Student: The target is preprotein translocase subunit SecB from Allomuricauda hadalis.

Target sequence: MQIMTAKKKKNKSKKKSIKVQIIECTPSGFYIQDLDKIEPSEIEQRDLEFRLNIVSSTNIDEKLIKVELELDSYLIIDGEADTQGLFGIKSTSIFKTPEIDDIVNDDGKVTAPDEFMKKLLNISIGGIRGMLAAKLVNTEMRHITLPLLDLSLMKKEDN

Starting minibinder sequence: FDDDEFVFNINLRILSLEVDDDDFIDLLEAIFAALRDAEPGEEGEYRFDNPDVEMTVRFRRLQ

The predicted pose of the binder on its target:
């Protein structure tokens, strides 16, 4: 149990955005389980546990950043998530950033400001949310959405 | 694409459709800062619980 929270002062940083272009945003691997034994229209957002796996990688020579997402949902039964996923989908987002050398150090670590990486993740998550919605629209689960914080998501401090 | 830079595993239960908690945003900022400072192979785990959201975030720095 960690009680001490590290409090950081909010710093107003220079508003210098790193430019980025979306090269790819594609879905794969959609699945939805057999719903014969469950009333799908009675399943609500609060009945689901979402598990999101995010993997980031880079291609420095091509100036690319890739974000791979895997989203799986599980029914919550008596407080515990089922062992089989109810539905899920994967996505791949590829971003081109000509300024990649400004965000990767000599060791290959990303040194970009936290806001840049939040931006890429937010774009990728918005994409998979839309992809999921499109796959569910003709099912009895069409009322379910990926319930994420939007993080651009944060309260804007007016400048 | 050469090597993976990091992995997040997020388990999320949303009990309400609307979450705009400043503490939640601060937690996410702390997680990204910890990932930036992590050594290869280093892991972290963070939890956020309130009446509207149960969230566990695990990360691993790969490179």
């Amino acid at each position: 149990m960690q009680i001490m929270t590290a409090k950081k002062k909010k710093n107003k940083s220079k508003k210098k955005s790193i430019k980025v272009q979306i090269i790819e945003c594609t879905p794969s691997g959609f699945y939805i389980q057999d719903l014969d034994k469950i009333e799908p229209s009675e399943i609500e957002q609060r009945d689901l546990e979402f598990r999101l796996n995010i993997v980031s990688s880079t291609n420095i020579d091509e100036k690319l950043i890739k974000v791979e997402l895997e989203l799986d949902s599980y029914l919550i039964i008596d407080g515990e998530a089922d062992t089989q996923g109810l539905f899920g989908i994967k996505s791949t987002s590829i971003f081109k950033t000509p300024e990649i050398d400004d965000i990767v150090n000599d060791d290959g670590k990303v040194t970009a400001p936290d806001e840049f990486m939040k931006k890429l993740l937010n774009i990728s998550i918005g994409g998979i949310r839309g992809m999921l919605a499109a796959k569910l629209v003709n099912t009895e689960m069409r009322h379910i959405t990926l319930p994420l914080l939007d993080l651009s998501l944060m309260k804007k401090e007016d400048n | 694409f050469d090597d993976d830079e990091f992995v997040f595993n997020i388990n999320l239960r949303i009990l309400s459709l609307e979450v705009d908690d400043d503490d939640f945003i601060d937690l996410l900022e702390a997680i990204f800062a910890a990932l930036r400072d992590a050594e290869p192979g280093e892991e972290g785990e963070y939890r956020f619980d309130n009446p509207d959201v149960e969230m566990t975030v695990r990360f691993r720095r790969l490179q």

Tutor: All the structures and binding effects here are computed rather than measured, so they may be mistaken.

Student: Is the binder's Ile10Phe variant predicted to strengthen or weaken binding to the target?

Tutor: It is predicted to weaken it. Ile10, on the binder's first strand, forms a backbone hydrogen bond with target Leu52 and packs against it. With phenylalanine, the binder cannot be placed reliably. The ring is still hydrophobic, but may be too bulky here.

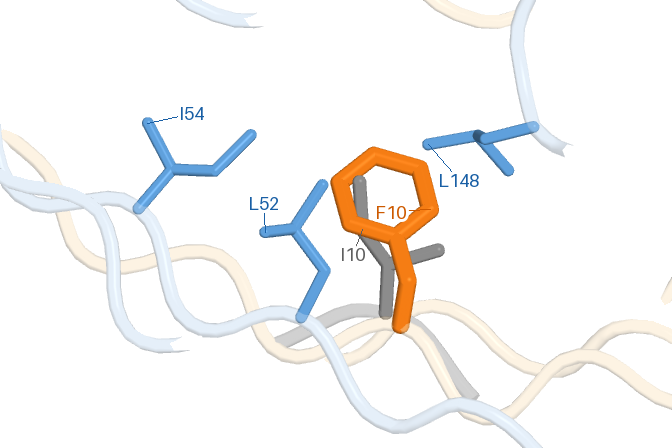
Ile10Phe, with the old side chain in gray, the new one in orange, and target Leu52, Ile54 and Leu148 in blue. Each close-up shows one of several predicted models, with close polar atoms joined by dashes; the text counts only contacts that most of the models share.

Student: We are deciding which designs to keep, so should Arg13His bind worse than the starting design?

Tutor: Yes, it is expected to bind worse. Binder Arg13, on the same strand, forms a salt bridge with target Glu49, touches target Ile76 and hydrogen-bonds to the backbone of target Gly79. The variant's position is uncertain, but a shorter, mostly neutral histidine probably cannot reproduce these interactions.

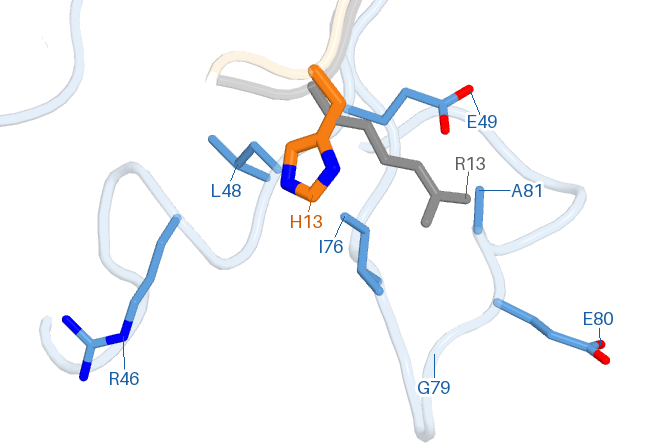
Arg13His beside target Glu49, Ile76 and Gly79.

Student: Which direction does binding move with Phe1Met and Val7Ala?

Tutor: Downward, in the prediction. Phe1, in the binder's opening loop, lies against target Ser57 to Asn59, Leu64 to Lys66, and Ile94, while binder Val7 meets target Val55. No dependable pose emerges. Losing the ring or trimming the valine could each cost packing, and their effects cannot be separated.

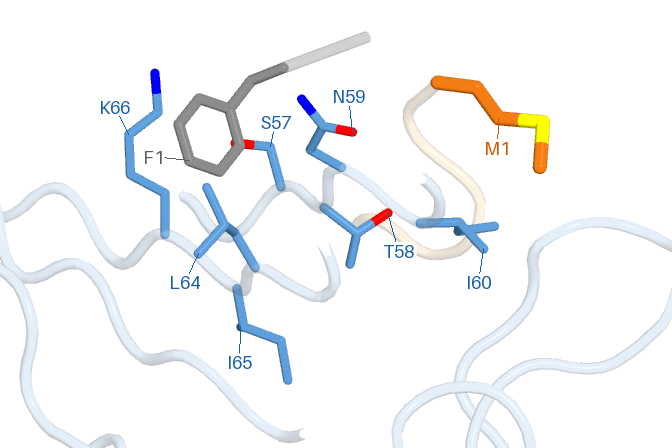
Phe1Met laid onto the earlier design's pose, near target Ser57, Asn59, Leu64 and Lys66.

Student: Is Ile10Val predicted to strengthen or weaken binding?

Tutor: Predicted to weaken it. Valine keeps isoleucine's branching but is a carbon smaller, so it may pack less fully against target Leu52, though its contacts are unresolved. Since phenylalanine also fares worse, a close fit seems to matter.

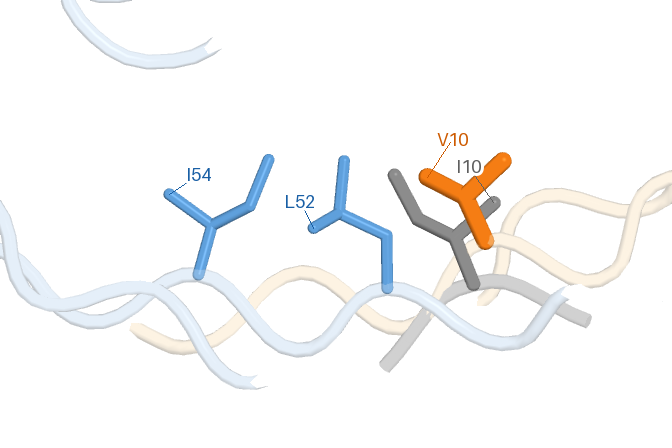
Ile10Val next to target Leu52 and Ile54.

Student: Should the variant with Asp4Lys and Leu15Val bind worse than the best design so far?

Tutor: Yes, it is modelled as worse. Both are binder loop positions: Asp4 touches target Val55 and sits near the similarly charged target Glu68, while Leu15 only grazes target Arg46. Lysine might have relieved that repulsion, yet the variant has no clear placement, and the old contacts do not explain why.

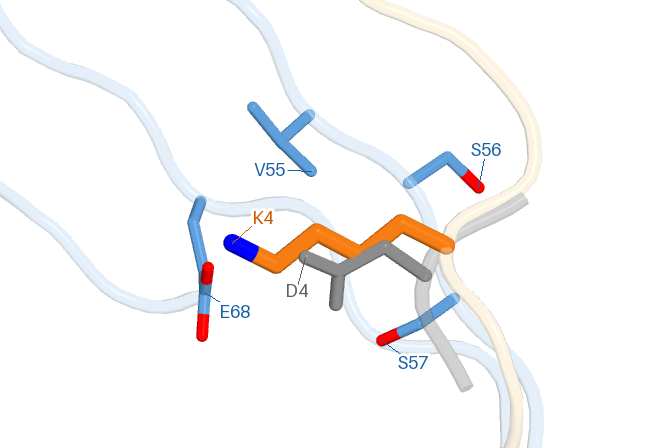
Asp4Lys with target Val55, Ser56, Ser57 and Glu68.

Student: Which way does binding go with Phe8Tyr and Phe24Thr?

Tutor: Predicted binding goes down. Binder Phe8 pairs its backbone with target Ile54 and packs against target Ile54 and Leu121. Phe24, on the binder's helix, touches target Leu149. The new contacts are uncertain, but either swap brings a hydroxyl to a nonpolar patch, and threonine also removes bulk.

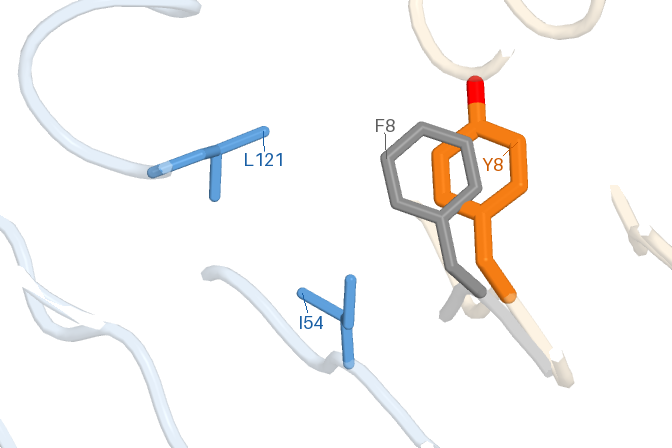
Phe8Tyr alongside target Ile54 and Leu121.

Student: Are Phe1Tyr and Val7Gly together predicted to strengthen or weaken binding?

Tutor: To weaken it, with no reliable pose. Tyrosine's hydroxyl may not suit the ring's place near target Leu64 and Ile94. Glycine removes the side chain that meets target Val55 and could also loosen the binder's strand. Either might be responsible.

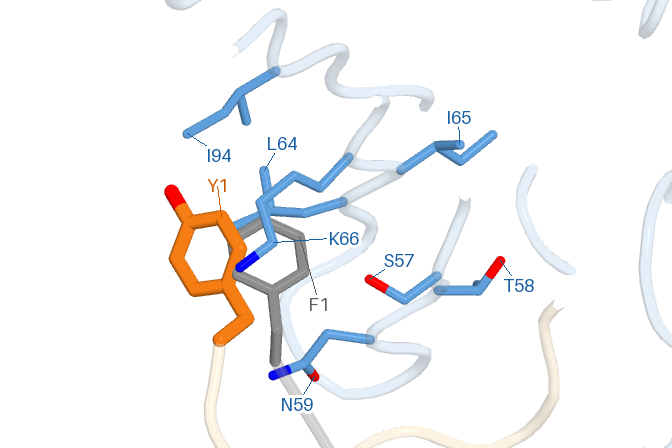
Phe1Tyr among target Ser57, Leu64, Lys66 and Ile94.

Student: Should we expect Arg61Trp to bind worse than the best design so far?

Tutor: Yes, the prediction is worse. Arg61, on the binder's third strand, rests against target Lys109. Tryptophan leaves the binder's placement unsettled. Its rigid rings may fit less easily than a flexible arginine, although that contact says little about the cause.

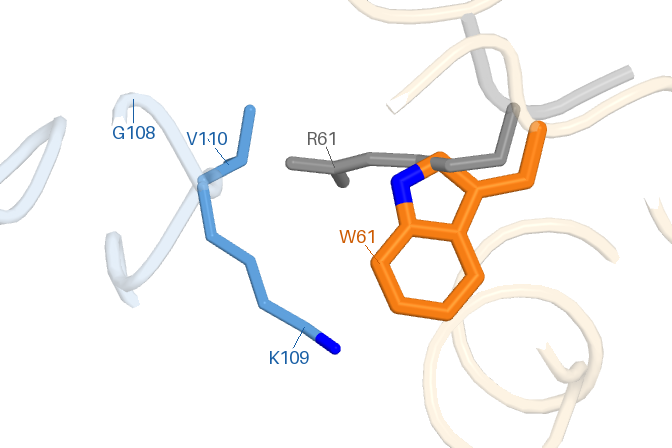
Arg61Trp near target Gly108, Lys109 and Val110.

Student: Where does binding move with Arg13Phe and Asp22Leu?

Tutor: Sharply downward, as computed, and no trustworthy pose remains. Phenylalanine cannot supply arginine's salt bridge to target Glu49 or its hydrogen bond to target Gly79. Asp22, on the binder's helix, has no consistent target contact, but a greasy leucine there could carry its own cost.

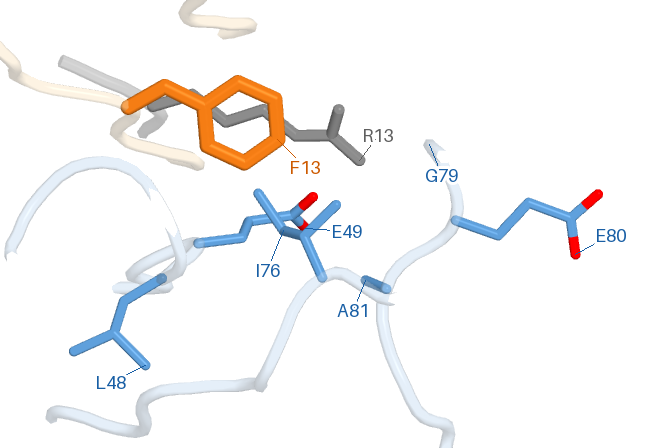
Arg13Phe beside target Glu49, Ile76 and Gly79.

Student: Is Asp22Glu predicted to strengthen or weaken binding?

Tutor: Neither; predicted binding stays about the same. The swap preserves the charge, and neither residue steadily touches the target. Elsewhere, binder Glu5 stops packing against target Thr58, and binder Arg61 against target Lys109, at no evident cost. The starting design remains the best so far.

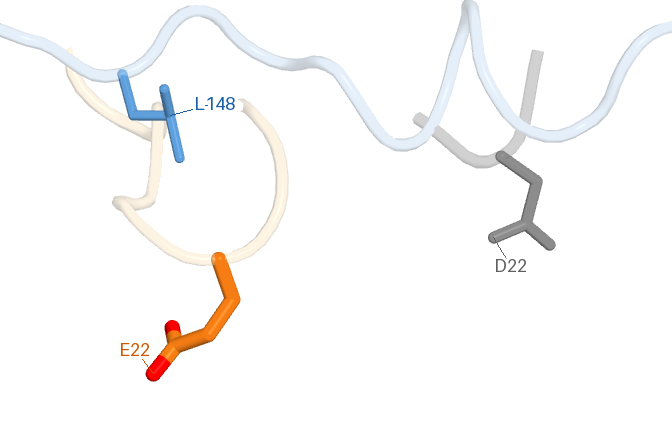
Asp22Glu with target Leu148, the old binder laid onto the new pose.

Student: For deciding what to keep, should Ile10Asn bind worse than that design?

Tutor: Yes, far worse by prediction. The variant cannot be positioned with confidence. Asparagine is close to isoleucine in size but polar, and beside target Leu52 its amide would probably lose water without finding replacement hydrogen bonds.

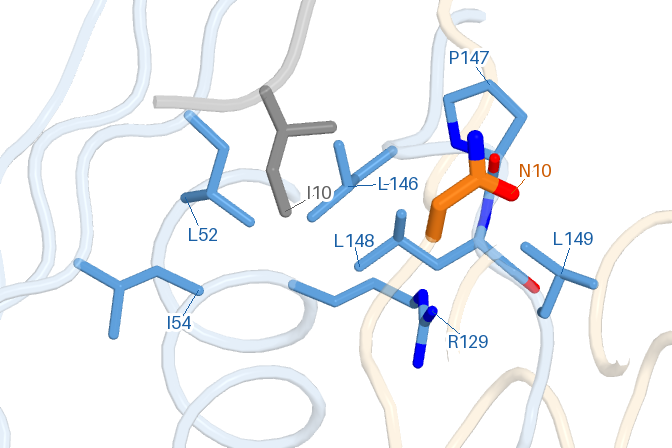
Ile10Asn laid onto the earlier design's pose, near target Leu52, Ile54 and Leu149.

Student: Which direction does binding take with Ile10Glu?

Tutor: Steeply downward in the model, again without a dependable pose. Burying a charge where isoleucine meets target Leu52 would be costly. Asparagine and glutamate both fare worse than valine or phenylalanine, suggesting that this position needs hydrophobicity first and a matching shape second.

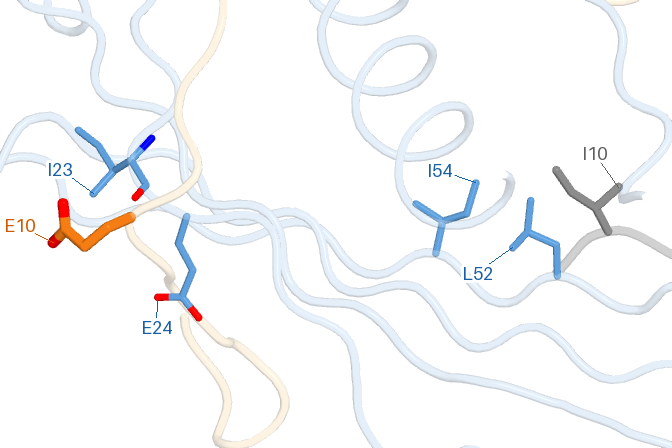
Ile10Glu laid onto the earlier design's pose, with target Ile23, Glu24, Leu52 and Ile54.

Student: Is the variant with Arg13Tyr and Ile25Ser predicted to strengthen or weaken binding?

Tutor: Predicted to weaken it greatly. Its contacts are unresolved, but tyrosine lacks the positive charge that pairs with target Glu49. On the binder's helix, small polar serine is also a poor substitute for Ile25 against target Met154. Both losses may contribute.

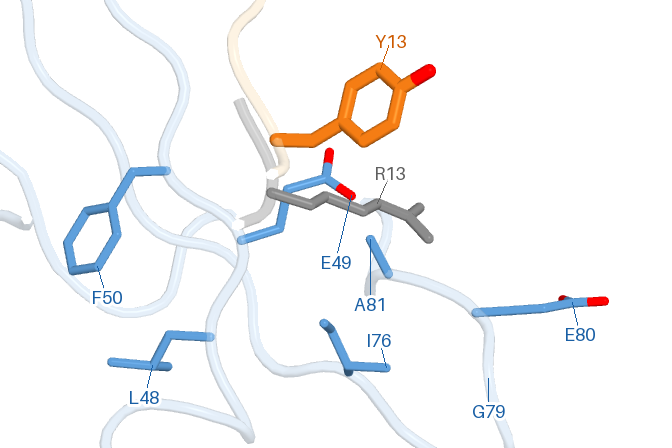
Arg13Tyr near target Glu49, Phe50, Ile76 and Gly79.

Student: Should Phe8Gln with Phe24Gln bind worse than the best design so far?

Tutor: Yes, it is expected to be much worse, and its placement is unclear. Polar amides replace the rings that cover target Ile54, Leu121 and Leu149. Lost hydrophobic packing is a plausible reason, though I cannot say which position matters more.

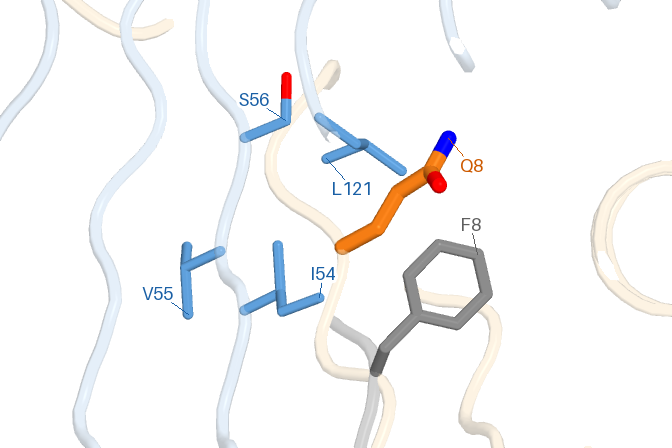
Phe8Gln laid onto the earlier design's pose, beside target Ile54 and Leu121.

Student: Which direction does binding move with Glu5Lys?

Tutor: Strongly upward in the prediction, making this the best design so far. In the binder's opening loop, Glu5 pairs its backbone with target Ser56, hydrogen-bonds to target Thr58, and packs along target Ser56 to Thr58 and Val110. Lys5 touches only target Ser57.

However, binder Asp3 now packs and pairs backbones with target Thr58 and hydrogen-bonds to the backbone of target Ile60. Binder Asp4 leaves target Val55 and the repelling Glu68, while binder Phe1 loses target Ile94. The gain may come from this very acidic loop settling differently. Lys5 is carried forward.

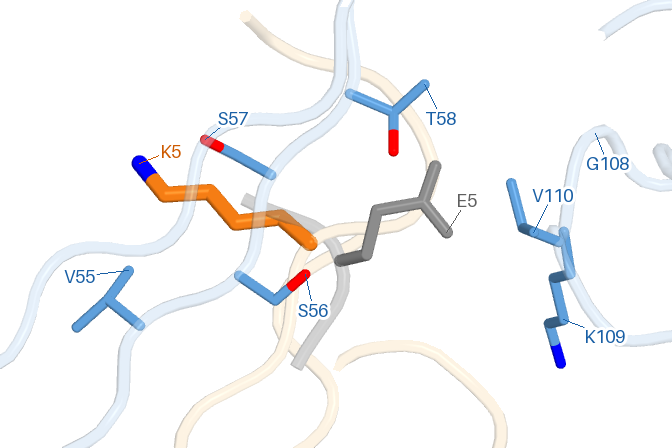
Glu5Lys with target Ser56, Ser57, Thr58 and Val110.

Student: On that background, are Asn9Tyr and Ile10Leu predicted to strengthen or weaken binding?

Tutor: Predicted to weaken it severely. Binder Asn9 only brushes target Leu52 and Asn53. Binder Ile10 still pairs with the backbone of target Leu52, but in this design packs against target Leu149. The variant has no reliable pose. Leucine's different branching or tyrosine's bulk could disturb the strand pairing.

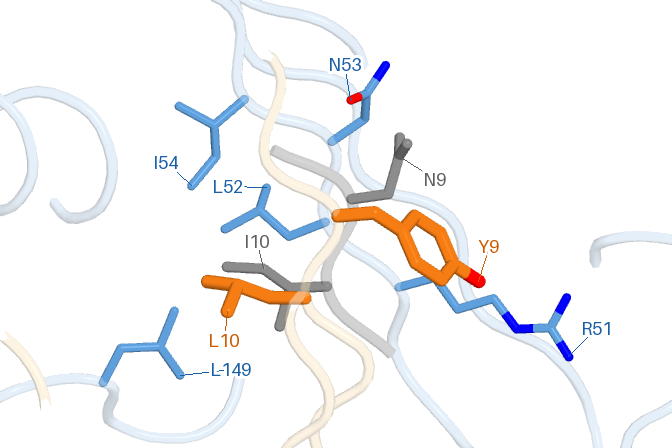
Ile10Leu and Asn9Tyr near target Leu52, Asn53 and Leu149.

Student: Should Asp4His with Leu15Glu bind worse than the Glu5Lys design?

Tutor: Yes, far worse as modelled. In that design, binder Asp4 lies against target Lys109 and Val110 and hydrogen-bonds to the latter's backbone, while binder Leu15 packs against target Arg46. The new arrangement is uncertain. Histidine may lose the hydrogen bond, or glutamate may replace leucine's packing poorly despite the nearby positive charge.

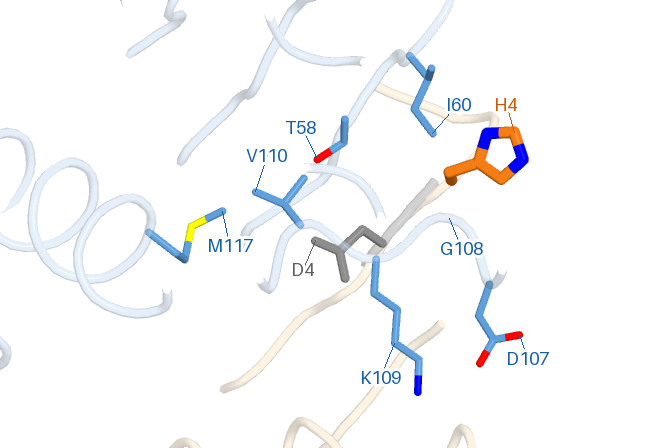
Asp4His laid onto the earlier design's pose, near target Gly108, Lys109 and Val110.

Student: Which way does binding move with Asn11Val and Phe32Val?

Tutor: Upward, by prediction, so both swaps join Lys5 in the best design so far. On the binder's strand, position 11 trades packing against target Arg51 for target Glu49. On its helix, position 32 keeps target Lys118 and trades target Leu121 for Asp114.

Binder Asn9 gains a hydrogen bond to target Asn53, binder Lys5 reaches target Val55, and binder Phe1 regains target Ile94. Binder Phe6 stops packing against target Ser56 and Met117, and binder Phe8 against target Leu121. Valine suits strands and may steady the pairing at position 11, but neither swap can be credited alone.

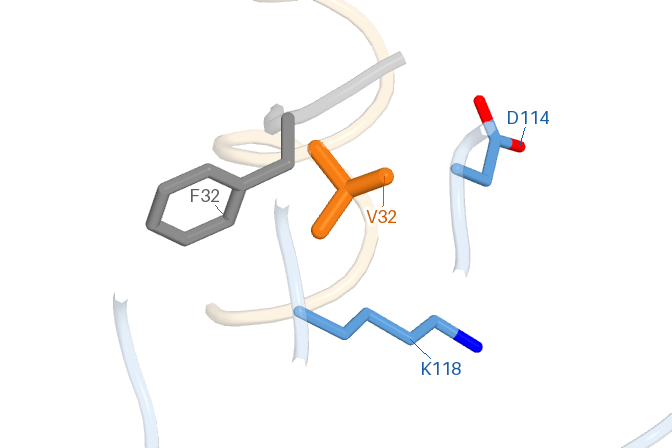
Phe32Val with target Asp114 and Lys118, the old binder laid onto the new pose.

Student: Is adding Arg36Lys predicted to strengthen or weaken binding?

Tutor: Predicted to weaken it greatly. Arg36, on the binder's helix, forms a salt bridge with target Asp114. Lysine keeps it, packs against target Val110 and Met117, and adds hydrogen bonds with target Lys109 and Ala112. Binder Glu29 also gains a salt bridge to target Lys118, and binder Ile31 reaches target Leu121.

Meanwhile, binder Leu12, Ile14 and Leu28 lose target Pro147, Gln45 and Met154, respectively. The binder may shift at the expense of that packing, but the contacts do not really explain so large a drop.

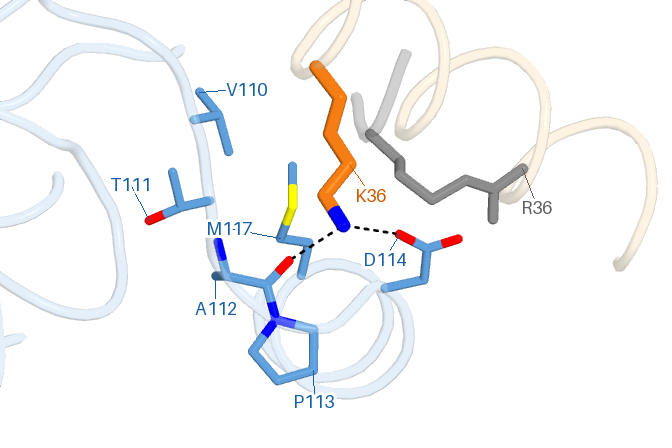
Arg36Lys among target Val110, Ala112, Asp114 and Met117.

Student: Which design comes out best overall?

Tutor: The one carrying Glu5Lys, Asn11Val and Phe32Val. It is predicted to bind far better than the start, with a confidently modelled interface.

Its sequence is: FDDDKFVFNIVLRILSLEVDDDDFIDLLEAIVAALRDAEPGEEGEYRFDNPDVEMTVRFRRLQ

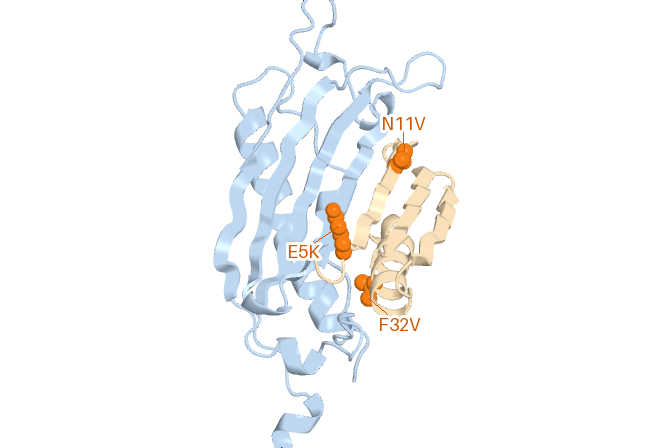
The final complex, with the target pale blue, the binder pale orange, and the side chains from Glu5Lys, Asn11Val and Phe32Val as orange spheres.

Student: So what does this target want from a binder?

Tutor: The predictions favor a strand that pairs with the target's own, with binder Phe6, Phe8, Ile10 and Leu12 hydrogen-bonding through their backbones to target Ser56, Ile54, Leu52 and Phe50. Single swaps point to a hydrophobic side chain of isoleucine's size at binder position 10, and to the long, positive arginine at 13 for target Glu49.

In the binder's opening loop, they favor lysine over glutamate at 5, with Asp3 meeting target Thr58 and Asp4 meeting target Val110. Further along the binder, they favor arginine at 36, facing target Asp114, and arginine over tryptophan at 61. Valines at 7, 11 and 32 and phenylalanines at 1, 8 and 24 also look preferable, though that evidence comes only from paired swaps.

The predictions argue against polar or charged side chains at binder position 10, rings in place of Arg13, and stripping away the nonpolar packing. They also caution against assuming that a conservative swap is safe: lysine at 36 keeps the salt bridge and adds contacts, yet is predicted to bind far worse.